Engineer: The target is a fumarylacetoacetate hydrolase family protein from Actinomycetota.

Target sequence: MRIARFTVDGGDPRIGLVEGTSVAEVPTAPDAIAVLNEPDRYPASGPTHALDAVTLLHPYDPNSIFAVGLNYRSHADEVGDVVPTEPMFFMKPNTAATGPGGPVVRPATVRQLDYEAELGLVIGQEGTVAGLVVTDDVSARDFLSDRQFIRMKAPDTFCPFGPWITSIDAVADPYDLAIRLWVDGELRQDSTTKDMVFSFDEILSALGESVRARNGDLILTGTPAGVGLAATPQVWLEPGQTVRVEIEGLGVIEHRVVDA

Starting minibinder: GEEERREILERILRIWDASNPGTRQAYREFLQKFYGVPPFDNDIEEALKDRSAEELEEILLDFRLTYAFSPPGTEEDRRR

Folding the sequences together gives this model.
């Protein structure tokens, strides 16, 4: 199933099930996570809308946002001792979450704004992966050399995600999904989730040594090659640009960059 | 000892070689800021020649941390 949170004509947020090009309201649902956990309890008994007539919001408010660094294979990782033997974790605060349509706000102190297409894991009430989302782990590289990771990852709007939650049972193989990102129509990242170093179970097991995954946690699983930091010459996101992220079977998020 | 020092330095060099140009710039900046290394371009071995094994272990940790937050480039990006 595909579970969206949306508004119609600027009204109150609603929960719905996405089918093809339409969304059917789930009027009894308190939030998208409740539907994800107990789908039979929350029937799509409300009105149906065309997807292009609604405004999609980020599908739910994350409890915590965890992220895994350096989780995609590269040529250097295959020959070197730089491949981590266990997941390397960091966090974004839940206040970084924003809708799949953005905007992403560039803070006044940031000139090296960068994108990171990532598969997001939505944790259900049993502490396991219950759903998948498309995310952008927006990063301010200005703070990389100062080891100021909060300043790099934590600003408001630095975690656009959606377009909806795809339940894990609707995905045949989450380790074989195309993952792509464009900036103003130029393809910048083009990879597959089969190139991830750590599985979902490995990520959850390693995290669980210190922090138990809880209902509504969001876990970003790393980004493939092609970030702006790595380009020659380097490419930074600027106001007016549009970032599009697509993961096969999970939909598309598309957000505009604006100045603070 | 000198053998231990050399081994740690080789690990630093491998991380440097695996890193994209933007990440290499981050290494130069933190080496200058936190370790007092004078500005250098690409000769990182020369830049670190006078460092003890103990200092190189601290630098290696900082390289690993910076690398972990710096996704790898494509093969085309790394050839530049």
């Amino acid at each position: 199933m595909r579970i969206a949170r949306f508004t119609v004509d600027g009204g109150d947020p609603r929960i719905g099930l996405v089918e093809g090009t339409s969304v059917a309201e789930v009027p009894t649902a308190p939030d998208a996570i409740a539907v994800l956990n107990e789908p039979d309890r929350y029937p799509a008994s409300g009105p149906t809308h065309a997807l292009d007539a609604v405004t999609l919001l980020h599908p739910y408010d994350p409890n915590s946002i965890f992220a895994v660094g350096l989780n995609y294979r590269s040529h250097a990782d295959e020959v070197g001792d730089v491949v981590p033997t266990e997941p390397m974790f960091f966090m974004k605060p839940n206040t970084a979450a924003t809708g799949p349509g953005g905007p992403v706000v560039r803070p006044a102190t940031v000139r090296q704004l960068d994108y990171e297409a990532e598969l997001g894991l939505v944790i259900g009430q049993e502490g396991t992966v219950a759903g998948l989302v498309v995310t952008d782990d927006v990063s301010a590289r200005d703070f990389l050399s100062d080891r100021q990771f909060i300043r790099m990852k934590a600003p408001d709007t630095f975690c656009p995600f959606g377009p909806w939650i795809t339940s894990i049972d609707a995905v045949a193989d989450p380790y074989d999904l195309a993952i792509r990102l464009w900036v103003d129509g130029e393809l910048r990242q083009d990879s597959t989730t089969k190139d991830m170093v750590f599985s979902f179970d490995e990520i959850l097991s390693a995290l669980g040594e210190s922090v138990r995954a809880r209902n509504g946690d969001l876990i970003l699983t790393g980004t493939p090659a092609g970030v702006g930091l790595a380009a020659t010459p380097q490419v930074w996101l600027e106001p007016g640009q549009t970032v599009r992220v697509e993961i096969e079977g999970l939909g598309v998020i598309e957000h505009r960059v604006v100045d603070a | 000892g000198e053998e231990e020092r050399r081994e740690i330095l080789e690990r630093i060099l491998r991380i440097w070689d695996a890193s994209n140009p933007g990440t290499r710039q981050a290494y130069r900046e933190f080496l200058q800021k936190f370790y007092g290394v004078p500005p250098f371009d690409n000769d990182i071995e020369e830049a670190l020649k006078d460092r003890s094994a103990e200092e190189l272990e601290e630098i290696l940790l900082d390289f690993r941390l910076t690398y972990a937050f710096s996704p790898p480039g494509t093969e085309e990006d790394r050839r530049r």

Analyst: Every structure and outcome here is a computed prediction, not a measurement.

Engineer: In the binder, Asn20 touches target Ala230, and Phe69 sits against target Phe90, Phe149 and Met152. Would N20S/F69M bind more weakly or more strongly than the start?

Analyst: More strongly, the prediction says, so this candidate becomes the parent. Both positions keep their contacts, and Met69 also reaches target Lys153. Flexible methionine may fit this hydrophobic patch better, but neither mutation can be credited alone.

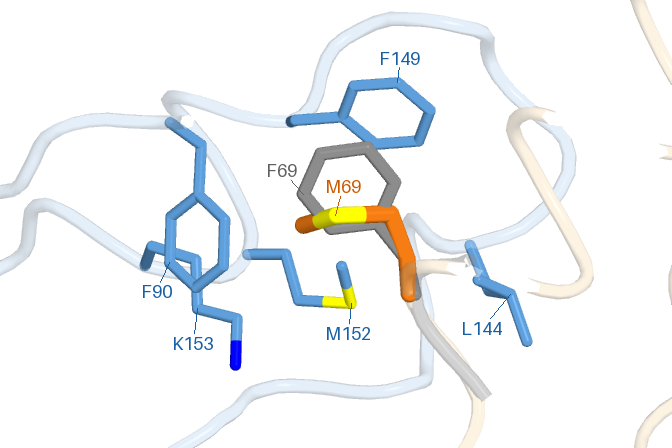
F69M, with the old side chain gray, the new one orange, and target residues including Phe90, Phe149 and Met152 blue. Here and below, any dashes link polar atoms that lie close in one sampled model; a bond that most other predictions lack is treated as absent in the text.

Engineer: Binder Phe30, in helix 2, rests on target Ser145. Does F30A outperform the parent?

Analyst: It is predicted to, and it carries forward. Ala30 only grazes that serine, while binder Ala26 settles against it. The ring may have crowded this polar loop.

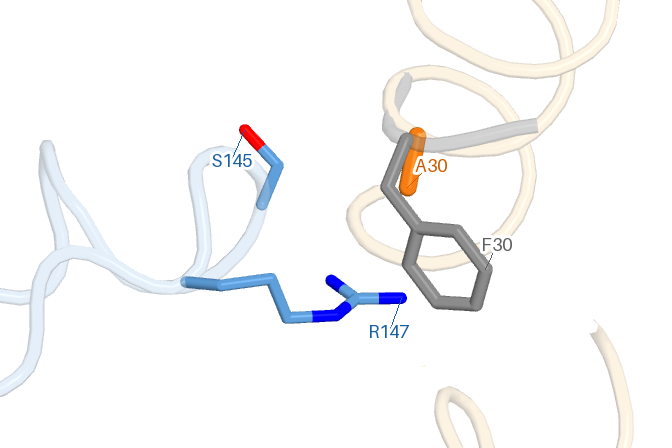
F30A beside target Ser145 and Arg147.

Engineer: The binder's terminal Arg80 has no steady partner. If I order R80I, should I expect better or worse binding?

Analyst: Worse; predicted binding drops, so the parent stays. Ile80 touches target Thr232, which doesn't explain the loss.

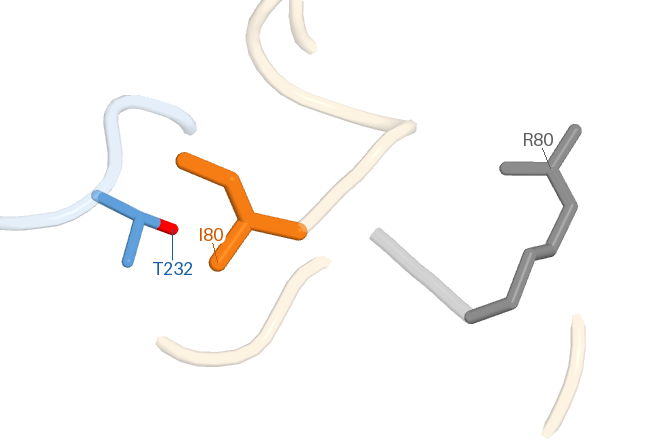
R80I near target Thr232, with the old binder overlaid on the new pose.

Engineer: Binder loop residue Pro71 lies against target Thr223 and Val227. Is P71F a better binder?

Analyst: No, it is predicted to be far poorer, so proline stays. Phe71 cannot be placed reliably. Perhaps the loop needs proline's compact shape and rigidity.

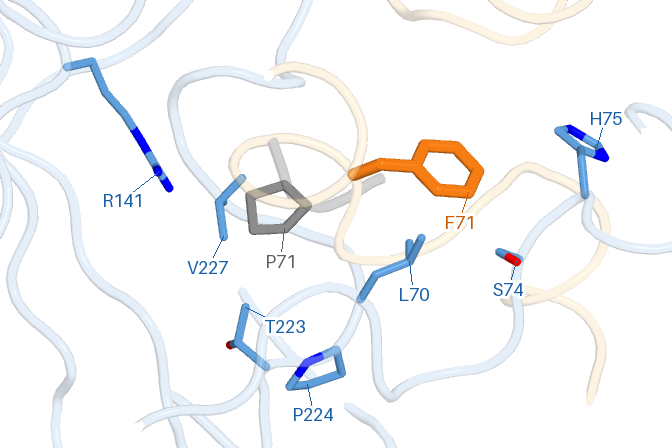
P71F with target residues including His75, Thr223 and Val227.

Engineer: Binder Ala18 grazes target Val79, while Met69 occupies the hydrophobic patch. Would A18H/M69V make the complex more or less stable?

Analyst: Less stable, as modelled, and both are dropped. His18 meets target Glu78 and Val79, but Val69 loses target Met152, Lys153 and the backbone hydrogen bond to Arg141. Valine may be too short, though histidine could share the blame.

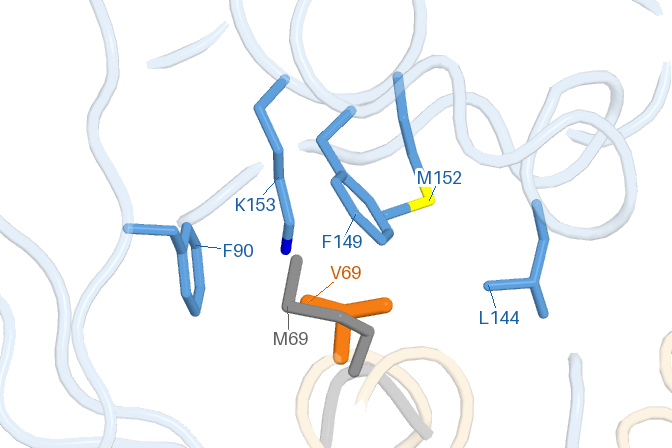
M69V near target Phe90, Phe149, Met152 and Lys153.

Engineer: Binder Ala30 hardly reaches target Ser145. Would A30E bind more weakly or more strongly?

Analyst: Probably neither; the predictions are roughly equal, so alanine stays. Glu30 contacts the serine and forms a salt bridge with target Arg147, but binder Ala26 loses its Ser145 contact. These effects may cancel.

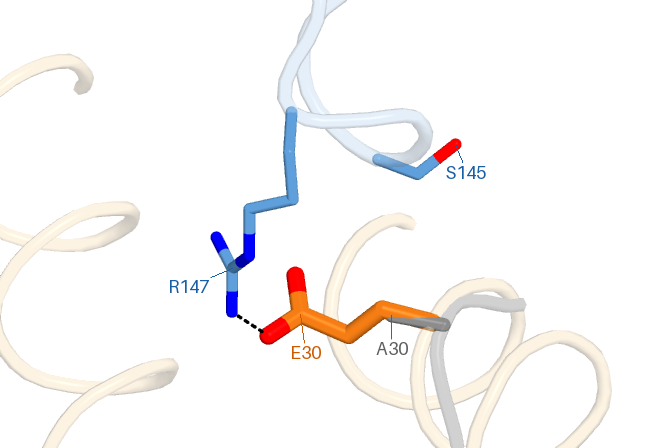
A30E beside target Ser145 and Arg147.

Engineer: Next door, binder Glu29 hydrogen-bonds to target Ser145. Is it fair to say E29R outperforms the parent?

Analyst: Yes, by prediction, and it becomes the new parent. Arg29 merely brushes target Gln112 and Ser145, but binder Ala68 and Met69 gain contacts with target Leu70 and Met88, respectively. Removing negative charge near target Asp146 might help; the local contacts don't settle it.

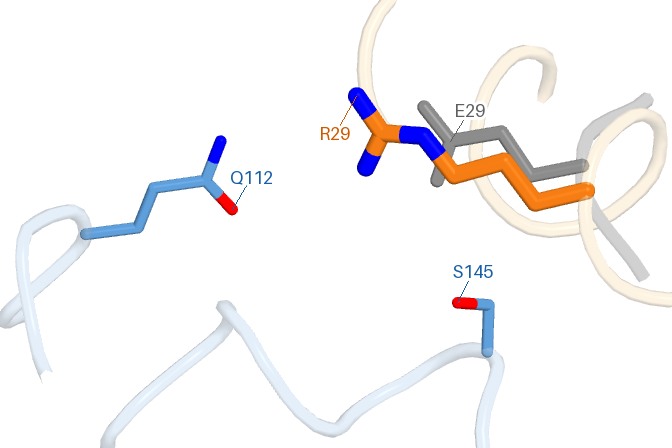
E29R near target Gln112 and Ser145.

Engineer: Also in helix 2, binder Thr23 skims target Leu229, and Phe34 leans on target Asp146 and Arg147. Before I order T23I/F34H, does it bind better or worse?

Analyst: Much worse in the prediction, so neither is kept. Ile23 contacts target Leu229 and Ala230. His34 hydrogen-bonds to the target's Ser145 backbone and keeps Arg147, but loses Asp146. Phenylalanine's packing may matter, although the two effects can't be separated.

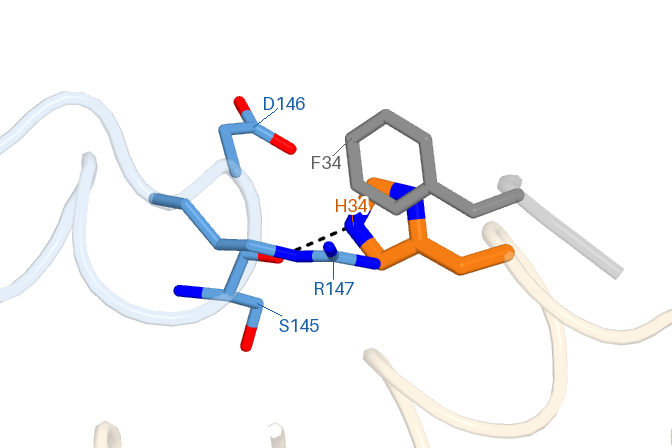
F34H beside target Ser145, Asp146 and Arg147.

Engineer: Binder loop residue Thr74 lightly touches target Arg188, Ala225 and Gly226. Is T74N the better binder?

Analyst: No, they are predicted to be on par, and threonine stays. Asn74 hydrogen-bonds to the target's Arg188 backbone and rests on Gly226, while binder Asp77 forms a salt bridge with that arginine. These polar bonds may only repay the cost of displacing water.

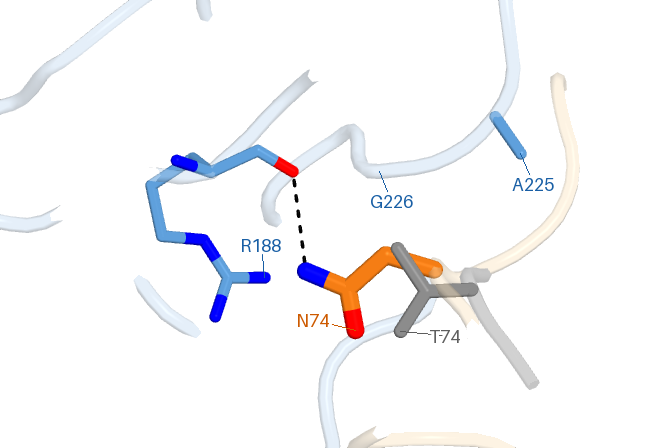
T74N near target Arg188, Ala225 and Gly226.

Engineer: Binder Thr66, in helix 4, touches target Leu144. With T66I, would the complex be more or less stable?

Analyst: More stable, as computed, making this candidate the parent. Ile66 meets the same leucine, and binder Ala26 gains a backbone hydrogen bond to target Ser145. A fully nonpolar side chain probably suits leucine better than one bearing a hydroxyl.

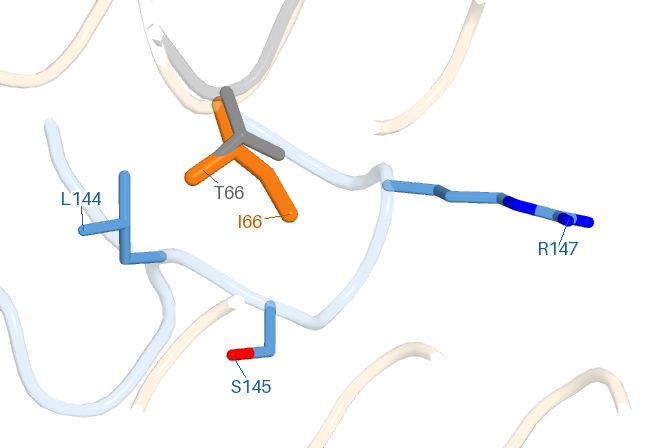
T66I with target Leu144, Ser145 and Arg147.

Engineer: Binder Arg64 hydrogen-bonds to the target's Val82 backbone and lies along Val83 and Pro84. Binder Asp77 touches target Ala231 and makes a backbone hydrogen bond to Thr232. Would R64E/D77Q bind more weakly or more strongly?

Analyst: Far more weakly, by prediction, so the parent stands. Glu64 has no steady partner, and Gln77 only skims target Ala230 through Thr232. Glutamate cannot donate arginine's hydrogen bond, but either mutation could drive the loss.

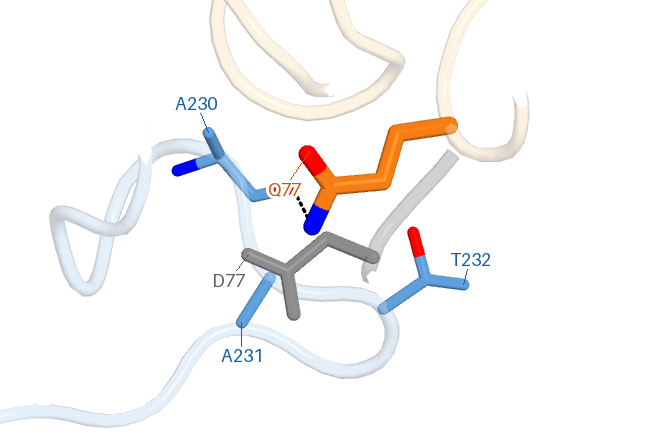
D77Q near target Ala230, Ala231 and Thr232, with the old binder overlaid on the new pose.

Engineer: Binder loop residue Ser70 makes a backbone hydrogen bond to target His75. Does S70N outperform the parent?

Analyst: No, it is predicted to underperform badly, and serine stays. Asn70 keeps that bond, adds one to target Arg141 and touches target Leu144 and Leu229, while binder Pro72 loses target Ala225. Despite the added contacts, the larger side chain may push the loop out of position.

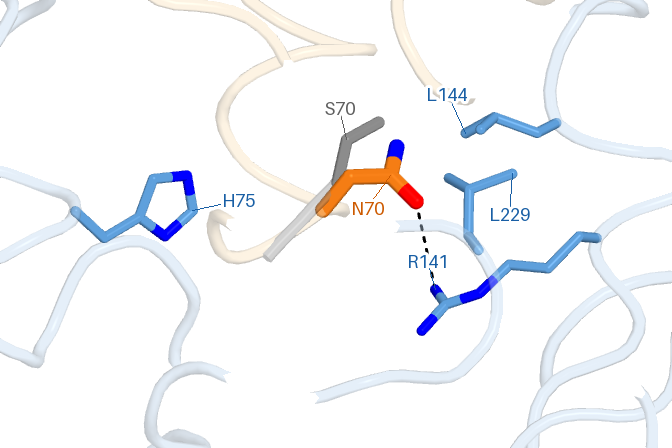
S70N among target His75, Arg141, Leu144 and Leu229.

Engineer: Binder Arg14, in helix 1, forms a salt bridge with target Asp81 and touches Val82; binder Ser70 has its bond to target His75. Suppose I order R14L/S70T: better or worse?

Analyst: Worse; expected binding drops, and neither is kept. Leu14 contacts target Val79 and Val82 but forfeits the salt bridge. Thr70 keeps its bond and adds target Leu144 and Leu229, while binder Pro72 loses target Ser74. Lost charge pairing, loop crowding or both could be responsible.

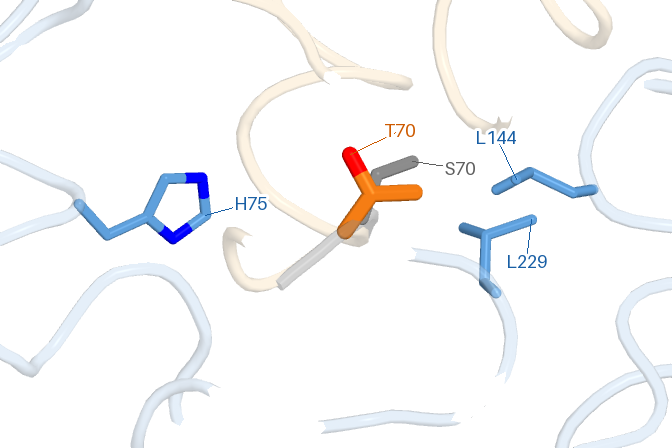
S70T among target His75, Leu144 and Leu229.

Engineer: Binder Met69 now touches target Met88, Phe90, Phe149, Met152 and Lys153. Could you check whether M69W is a better binder?

Analyst: It is predicted to be poorer, so methionine stays. Trp69 keeps the other partners but loses target Met88 and Lys153. Its rigid rings probably follow this surface less closely than a flexible chain.

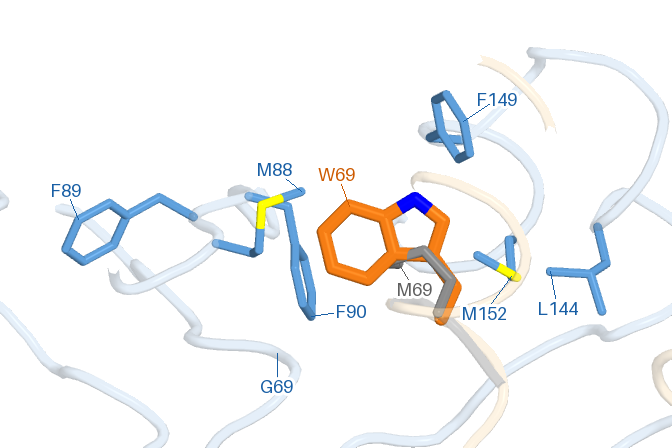
M69W near target Met88, Phe90, Phe149 and Met152.

Engineer: Binder Leu65, in helix 4, just brushes target Met88 and Phe149. Would L65M leave the complex more or less stable?

Analyst: About equally stable, as modelled, so leucine stays. Met65 sits more firmly on target Phe149, but binder Arg78 loses its salt bridge with target Glu78, possibly offsetting the gain.

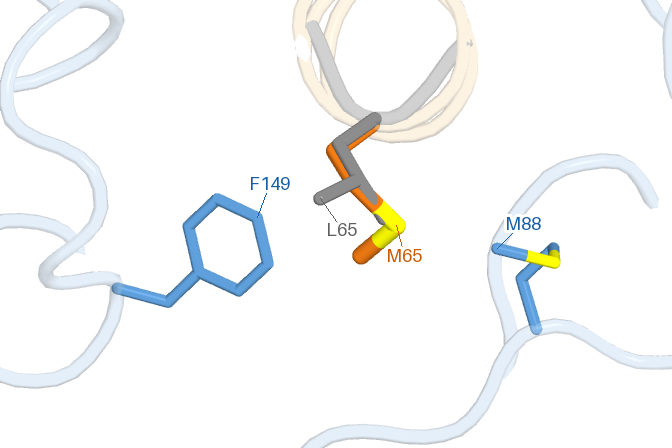
L65M beside target Met88 and Phe149.

Engineer: Which candidate ranks best overall?

Analyst: N20S/E29R/F30A/T66I/F69M, which has a confidently modelled interface and is predicted to bind far better than the start.

Its sequence: GEEERREILERILRIWDASSPGTRQAYRRALQKFYGVPPFDNDIEEALKDRSAEELEEILLDFRLIYAMSPPGTEEDRRR

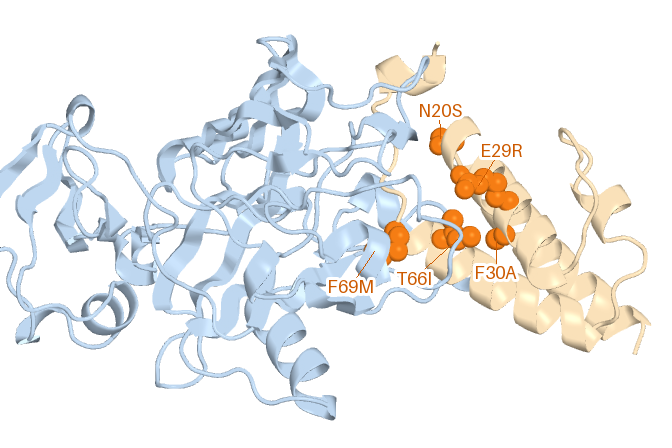
The final complex, with the target pale blue, the binder pale orange and side chains that differ from the start as orange spheres.

Engineer: What does this target want from a binder?

Analyst: The predictions favor nonpolar side chains on binder helix 4: isoleucine at 66 against target Leu144, and flexible methionine at 69 against the patch around target Phe90 and Phe149. In the following binder loop, they favor small Ser70 and compact Pro71. Facing target Ser145, they prefer arginine to glutamate at 29, and alanine or glutamate to phenylalanine at 30.

They also support keeping binder Arg14 for its salt bridge, Phe34 for packing, and Arg64 and Asp77 for their hydrogen-bonded contacts, though that evidence comes from paired mutations. They argue against tryptophan at 69, extra bulk at 70 or 71, and isoleucine at 80. Added contacts alone don't ensure better predicted binding, especially when they displace existing ones.